User: What surface does this antibody Fv cover on its target, a DUF397 domain-containing protein from Amycolatopsis?
Target: MRRTSAPIYSKSGDVIGHLDLTDAHWQGGEDVEDGVEVIEVAFVPHTDGVTYTAVRKTPPDDADDLVITYTPTEWELFAKRASTGYFNPDAVLERRRQRAENDAGPTG
Starting design: VH: EVQLVESGGSVVQPGRALRLSCAASGITSEISTDYWVRQAPGKGLEWLGVISYLGWTIYYADSVKGRFTISRDNSKNTLYLQMNSLRIEDTAVYYCAKEFTDEDDPSRETEVWGQGTTVTVSS VL: QSVLTQPRSVSGSPGQSVTISCTGTSSDVGALYDVSWYQQHPGKAPKFMIYDDSKRASGVPDRFSGSKSGNTASLIISGLQAEDEADYYCSSEIAHTILVFGGGTQLTVL

This is the structural model for those sequences.
């Protein structure tokens, strides 16, 4: 049985609540061959009125069934950037190259 | 420098609708959390609701839930407040606010307010 | 009823210090989070002064400071000047992106 609870963190890193995953609807693993590792996501309403994003691996590691929670605005930004290729390796390398040019300053 | 200008405030009868706009200029980043606040004459500030930068998350104060709708158009850098079924107690100055992270220092936040637009609901 | 309680008014003389409190009603609500302070002169929009409990917004003089202990946040104004006469509001995040304002405090500089 997978985890049914995950902590919610404040900006300062304190645990401020626990997200109840009991009836969570996990997305991302439905049509994948057995044994293929995927990331699953669930959107879970909490008692504070906020719907948090829960993220897990499926299948879980033998020793580690970790669920991480994100705020809706954290997830929104990540999803936007992912959809535009922001996190693609080539895009990351190009951003690093441009940073190095800017830090080197004008040739002169 | 980011500047916000609200518009659309007027005098209307109870039960009518009104749409407010909040136009932003001087934007150097699209990523912001935007919200509406109102202040009735002689009263304090009342938070009305918030919209995330893509609009995936929108929350409303109980006092306006079901009557007011917040939206944004990022291509025009404009925030909207649609007010339906207006009541006399909705009479207030309406402010928009935009919160975003400093481009050069992500640990610093900036919050900009407009000058307000006045809505008067009376018979 | 406001979730955040502020004194209705405070006063001080030029050069002195004043403290404006902001206390959460704590039935089932935890500690205050991400407390901000706003200054409002008559007929003007609120001005963003303090955020994240104690960080000063750009352009705010260092005689304005914020602190928080438990369920009470404080705005401390030292070296009072005539232009500090205004209304002051606190706000707190009661859930992610959901804010509440205090009732406001009128500061008079005598």

Reply: It covers one side of a helix and the neighbouring strands and loops. The helix, including Glu76 and Lys80, faces mainly VH, while Lys11, Ile16 and Asp48 face mainly VL. Every structure and binding outcome here is computed by a model, not measured. Numbering is sequential along each chain, and residues without a VH or VL label belong to the target.

User: What's the predicted effect on binding of VH glutamate 109 to arginine?

Reply: Neutral. In CDR-H3, VH Glu109 forms a salt bridge with Lys11, whereas arginine rests against that lysine, positive beside positive. VL Asp34 and VL Asp52 also pair with Lys11 at the start, which may make this bridge dispensable. The starting sequence remains the working design.

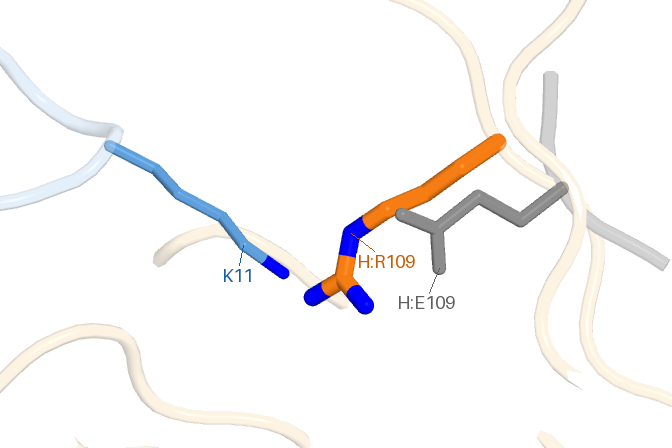
VH glutamate 109 to arginine beside Lys11, with the old side chain gray, the new one orange and target residues blue. Here and below, any dashes link polar atoms that lie close in one sampled model; some don't hold up in repeat predictions, and the text doesn't count them.

User: Verdict on VH glycine 55 to proline together with VH tryptophan 56 to lysine?

Reply: Predicted to be detrimental, so both are dropped. In CDR-H2, VH Gly55 only grazes Glu76, but VH Trp56 makes a backbone hydrogen bond to it and lies against Glu76 and Ala79. The variant has no reliable pose. Proline may distort the loop, or the ring may be missed; this round can't separate the two.

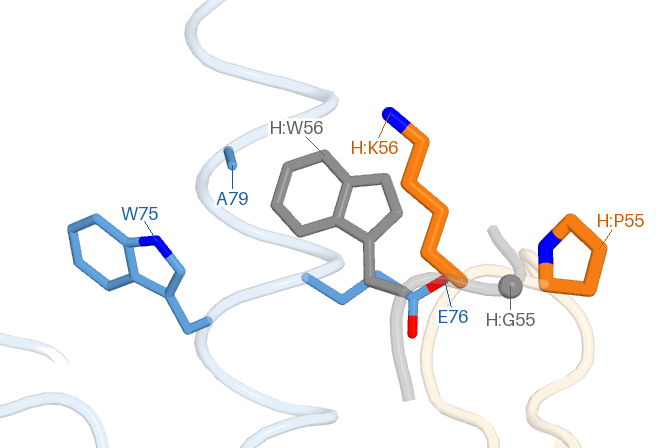
VH glycine 55 to proline and VH tryptophan 56 to lysine, with Trp75, Glu76 and Ala79.

User: Is VL tyrosine 33 to arginine an upgrade?

Reply: Yes, a predicted upgrade, and it enters the working design. The CDR-L1 tyrosine leans on Ile16, while arginine only brushes Ile16 and Asp48. VL Asp28 gains contact with Thr47 and Asp48, hydrogen bonding to Thr47, though VH Tyr59 leaves Val50 and VL His96 leaves Thr71. A positive charge near Asp48 plausibly helps the loop settle.

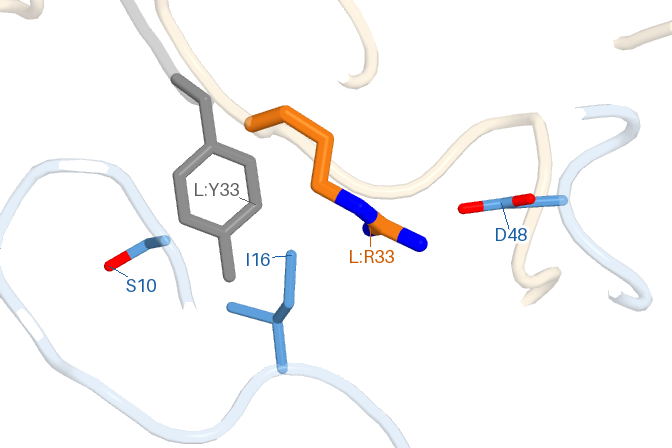
VL tyrosine 33 to arginine, with Ser10, Ile16 and Asp48.

User: Does the VL threonine 97 to glutamate variant retain less affinity than the working design?

Reply: Yes, far less in the prediction, so threonine stays. It skims Val50, Pro72 and Thr73 from CDR-L3; glutamate skims only Thr73. Some contacts form elsewhere, but VL Asp28 loses Thr47 and VH Leu54 loses Lys80. A charge may sit poorly by this uncharged patch, though such light contacts hardly explain so large a drop.

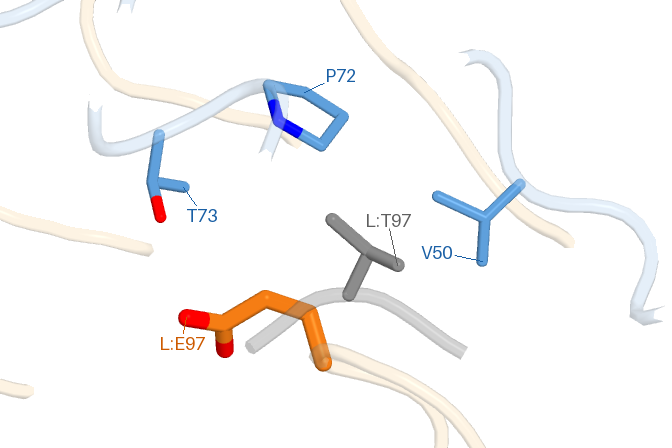
VL threonine 97 to glutamate, with Val50, Pro72 and Thr73.

User: What happens to binding if we go with VH threonine 57 to serine and VL alanine 95 to leucine?

Reply: Predicted binding gets much weaker, and neither is kept. VH Thr57 rests on Pro72, and VL Ala95 now nestles against Val50, Tyr52 and Thr71. The variant can't be placed with confidence. Serine removes a methyl group and leucine may crowd a tight space, so either could be responsible.

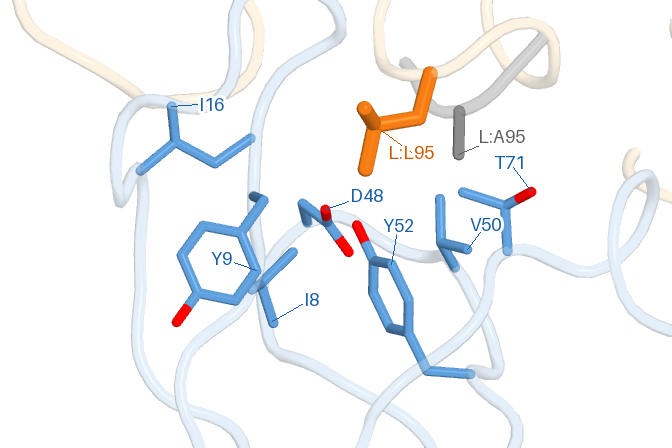
VL alanine 95 to leucine, with nearby Ile16, Val50, Tyr52 and Thr71.

User: What is the expected binding outcome of VH proline 106 to valine with VL histidine 96 to glycine?

Reply: Probably improved binding, and both are carried forward. VH position 106 has no lasting target contact either way. VL His96, which at this stage touches and hydrogen bonds to Lys11, gives way to a glycine that just reaches Thr73. VH Tyr59 regains Val50, and VL Arg33 settles onto Ile16. Less bulk may let the loops seat better, but neither swap can take the credit alone.

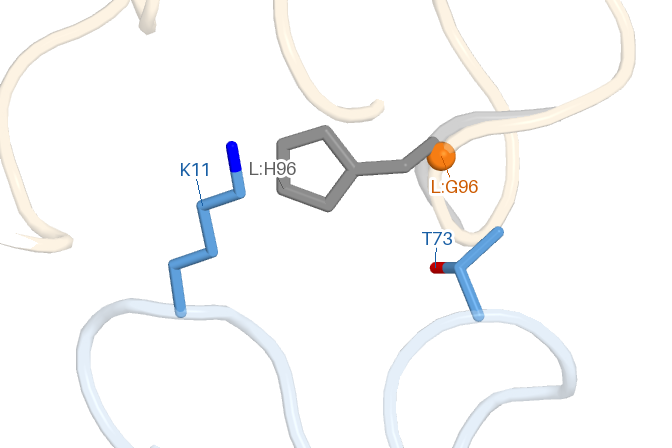
VL histidine 96 to glycine, with Lys11 and Thr73.

User: What's the modelled effect on binding of VH leucine 54 to aspartate?

Reply: Negative, strongly so, and leucine stays. VH Leu54 lies against Glu76 and makes a backbone hydrogen bond to it. With aspartate, no dependable pose emerges. The likely reason is that a nonpolar contact is replaced by a negative charge right beside the acidic Glu76.

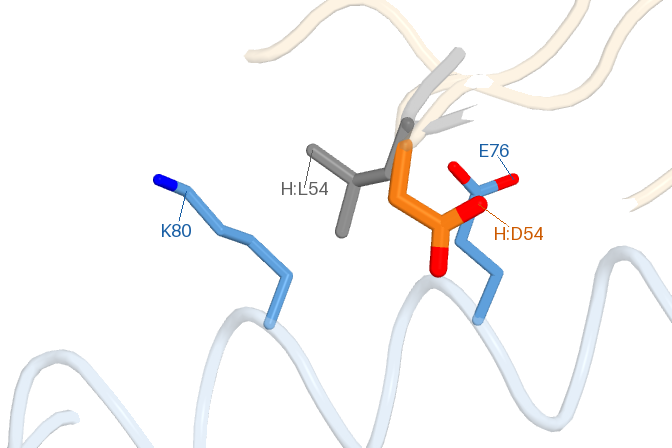
VH leucine 54 to aspartate, with Glu76 and Lys80.

User: Verdict on VL isoleucine 94 to valine?

Reply: Neutral in the prediction, so the working design stands. Both side chains sit against Asp48 and Val50 from CDR-L3. Valine has the same branched, nonpolar character with one carbon fewer, and that carbon seems to matter little.

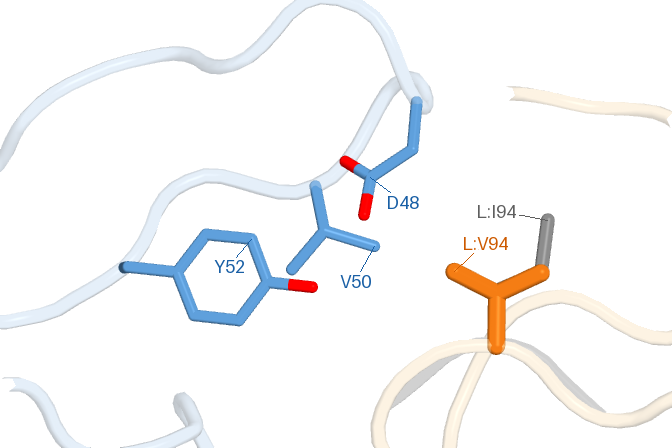
VL isoleucine 94 to valine, with Asp48, Val50 and Tyr52.

User: Is VH serine 52 to tyrosine plus VH tyrosine 53 to glutamine an upgrade?

Reply: No, a large predicted downgrade, and both are discarded. VH Ser52 hydrogen bonds to Glu76; tyrosine instead presses on Pro72, Thr73 and Glu76. VH Gln53 preserves the old backbone bond to Glu76 and the contact with Lys80. VH Thr57 gains bonds to Glu76 and VH Glu103 pairs with Arg81, but VH Trp56 loses its Glu76 bond and VL Asp28 leaves Thr47. The bulk at VH 52 may disturb the grip on Glu76, though it isn't tested alone.

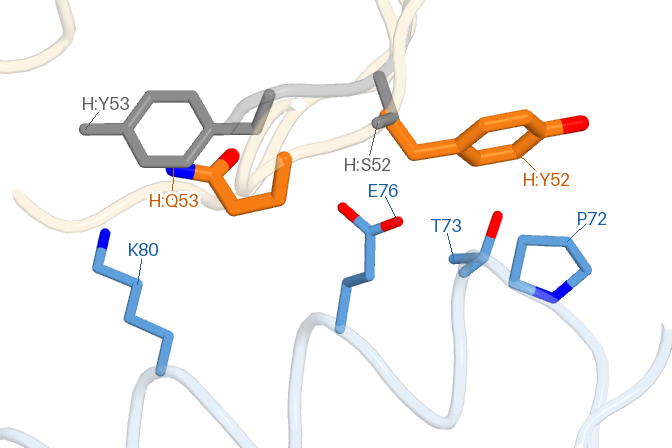
VH serine 52 to tyrosine and VH tyrosine 53 to glutamine, with Pro72, Thr73, Glu76 and Lys80.

User: Does the VL arginine 33 to lysine variant retain less affinity?

Reply: No, it is predicted to retain about the same, and arginine stays. VL Arg33 by now lies on Ile16 and forms a salt bridge with Asp48. Lysine keeps the first contact but not the second, while VH Glu99 gains a bridge to Lys11. A long, positive side chain may matter more than that particular pairing.

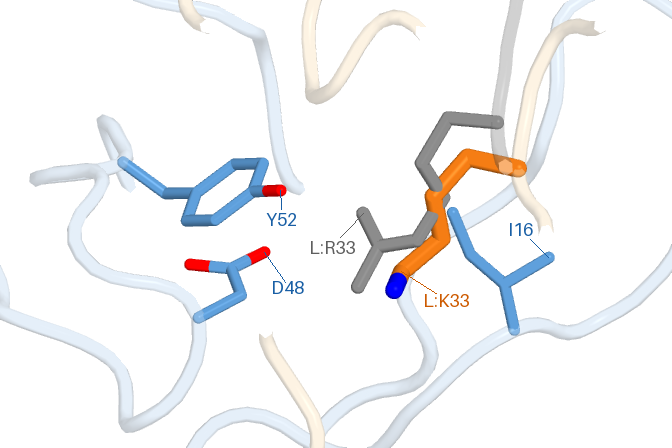
VL arginine 33 to lysine, with Ile16, Asp48 and Tyr52.

User: What happens to binding if we go with VL isoleucine 94 to tryptophan?

Reply: Modelled binding gets much weaker, so the swap is dropped. Isoleucine fits against Asp48 and Val50, yet the larger tryptophan scarcely meets either. VL Asp28 also loses packing with Thr47, and VL Val29 with Asp48. Since valine is tolerated, the ring is probably too big for this spot.

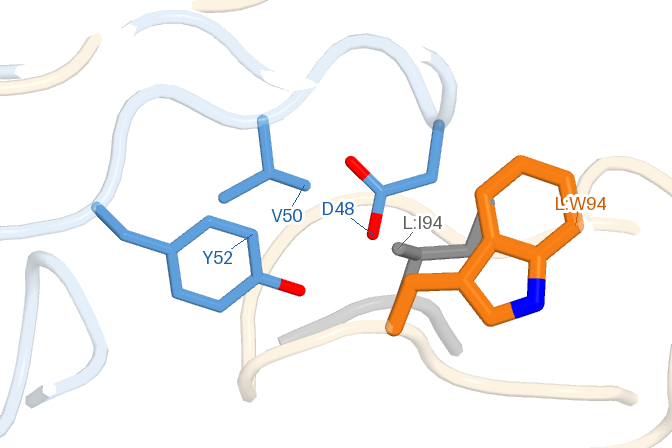
VL isoleucine 94 to tryptophan, with Asp48, Val50 and Tyr52.

User: What is the expected binding outcome of VH glutamate 109 to tyrosine?

Reply: Probably unchanged binding, and glutamate stays. The salt bridge to Lys11 becomes a glancing touch. Acidic, basic and aromatic side chains all fare alike here, suggesting that the position contributes little.

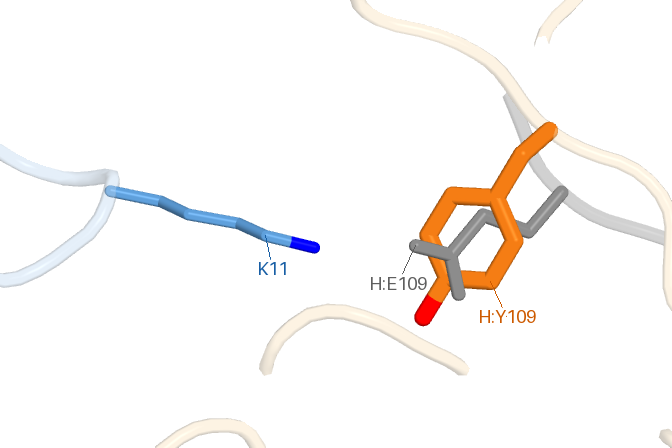
VH glutamate 109 to tyrosine, with Lys11.

User: What's the predicted effect on binding of VL glycine 30 to arginine?

Reply: Positive, and it joins the working design. Glycine has no consistent target contact, whereas arginine reaches from CDR-L1 to lie against Asp48. VL Arg33 gains a hydrogen bond to the target's Tyr52, while VL Asp28 lets go of Thr47 and Asp48. Arginine plausibly suits this acidic spot better than that aspartate does, although it shows no salt bridge.

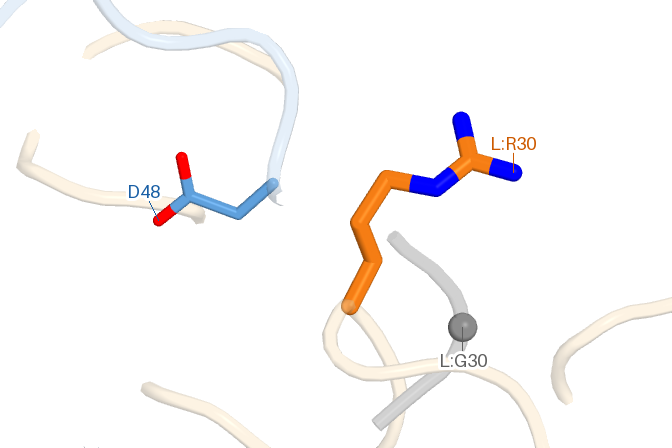
VL glycine 30 to arginine, with Asp48.

User: Verdict on VH tyrosine 53 to lysine with VH glutamate 99 to tyrosine?

Reply: Detrimental by prediction, so neither is kept. VH Tyr53 makes a backbone bond to Glu76 and lies along Lys80; lysine hardly reaches Glu76. VH Glu99 has no stable contact, and tyrosine there only brushes Lys11. VH Glu30 gains a bridge to Lys80 and VH Ile31 meets Leu77. Losing the helix contacts at VH 53 may be the cost, but the other swap could contribute.

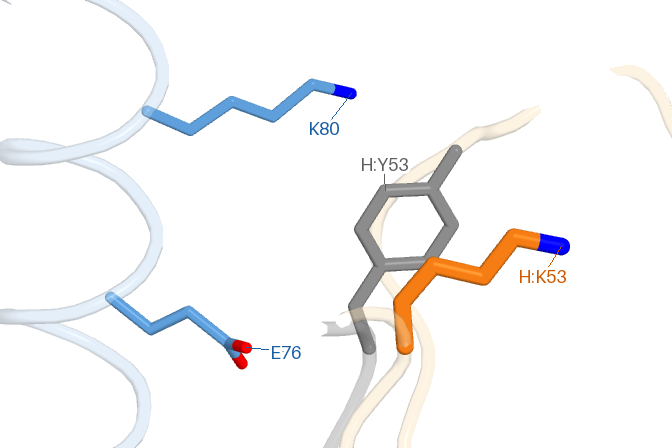
VH tyrosine 53 to lysine, with Glu76 and Lys80.

User: Is VH threonine 57 to glutamine plus VH tyrosine 59 to leucine an upgrade?

Reply: No, a predicted downgrade, and both are set aside. VH Gln57 keeps the Pro72 contact and adds packing and a hydrogen bond to the backbone of Thr51. VH Tyr59 already bonds to that backbone and covers Val50, while leucine merely skims Gly49 and Val50. VH Ile31 gains Leu77 and VH Thr33 bonds to Thr73. These gains may not replace the aromatic ring, though neither swap is isolated.

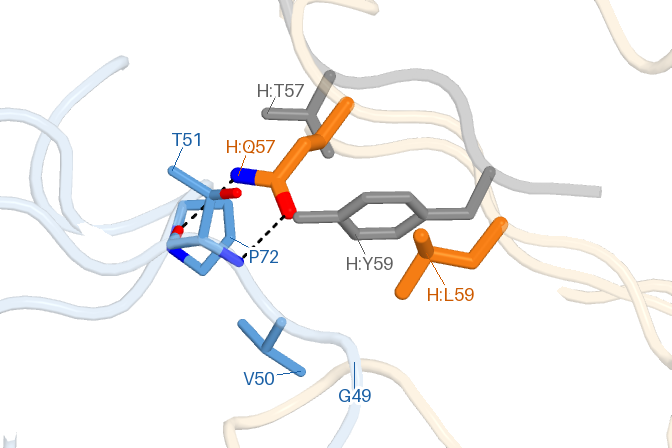
VH threonine 57 to glutamine and VH tyrosine 59 to leucine, with Gly49, Val50, Thr51 and Pro72.

User: Does the VL alanine 95 to methionine variant retain less affinity?

Reply: Yes, much less as modelled, so alanine stays. Alanine touches Val50, Tyr52 and Thr71; methionine keeps the last two but trades Val50 for Ile16. VH Tyr59 comes off Val50, and VL Arg33 loses its bond to Tyr52. Along with the round that includes leucine here, this suggests room for only a small side chain.

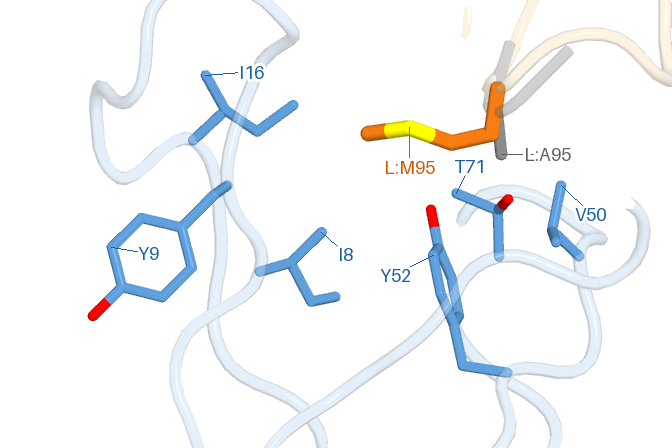
VL alanine 95 to methionine, with nearby Ile16, Val50, Tyr52 and Thr71.

User: What happens to binding if we go with VH arginine 108 to glutamine and VL glycine 96 to histidine?

Reply: Predicted binding gets weaker, and both are dropped. VH position 108 holds no regular target contact in either form. Where glycine just reaches Thr73, histidine bonds to it and also lies against Val50, Thr71 and Pro72. VH Ile31 gains Leu77 and VL Ala95 gains Asp48, but VH Tyr59 loses its Thr51 bond, and VL Val29 and VL Arg33 lose their holds on Asp48. Histidine may displace more useful contacts, though both rounds at this position involve a second swap.

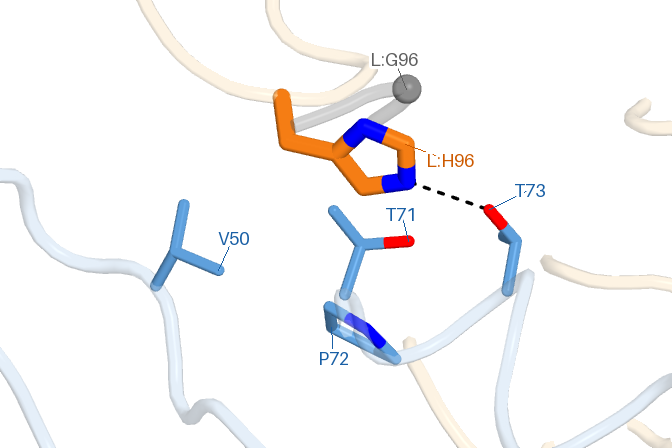
VL glycine 96 to histidine, with Val50, Thr71, Pro72 and Thr73.

User: Which design comes out best overall?

Reply: The one combining VH proline 106 to valine, VL glycine 30 to arginine, VL tyrosine 33 to arginine and VL histidine 96 to glycine. It is predicted to bind far better than the start, with a confidently modelled interface.
Final design: VH: EVQLVESGGSVVQPGRALRLSCAASGITSEISTDYWVRQAPGKGLEWLGVISYLGWTIYYADSVKGRFTISRDNSKNTLYLQMNSLRIEDTAVYYCAKEFTDEDDVSRETEVWGQGTTVTVSS VL: QSVLTQPRSVSGSPGQSVTISCTGTSSDVRALRDVSWYQQHPGKAPKFMIYDDSKRASGVPDRFSGSKSGNTASLIISGLQAEDEADYYCSSEIAGTILVFGGGTQLTVL

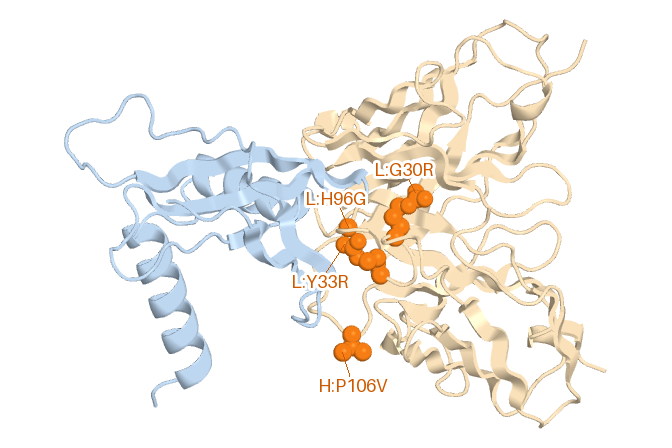
The whole final complex, with the target pale blue, the binder pale orange and side chains that differ from the start as orange spheres.

User: So what does this target want from a binder?

Reply: On the helix, the predictions favor a CDR-H2 that hydrogen bonds to Glu76 through a small VH Ser52 and the backbone at VH 53, 54 and 56. Aromatic or nonpolar side chains at those three positions cover Glu76, Ala79 and Lys80. Beside them, VH Thr57 meets Pro72, and VH Tyr59 holds Val50 and Thr51.

Around Asp48, they favor long, positive side chains: arginine at VL 30, and arginine or lysine at VL 33. Near Val50, they favor a compact CDR-L3, with isoleucine or valine at VL 94, alanine at VL 95 and, less certainly, glycine at VL 96. Lys11 pairs with the acidic VL Asp52 and VL Glu93, while VH 109 tolerates variety.

They argue against negative charge at VH 54 or VL 97, bulk at VL 94 or 95 and possibly VH 52, and swaps that gain local contacts while loosening the hold on Glu76, Asp48 or Val50.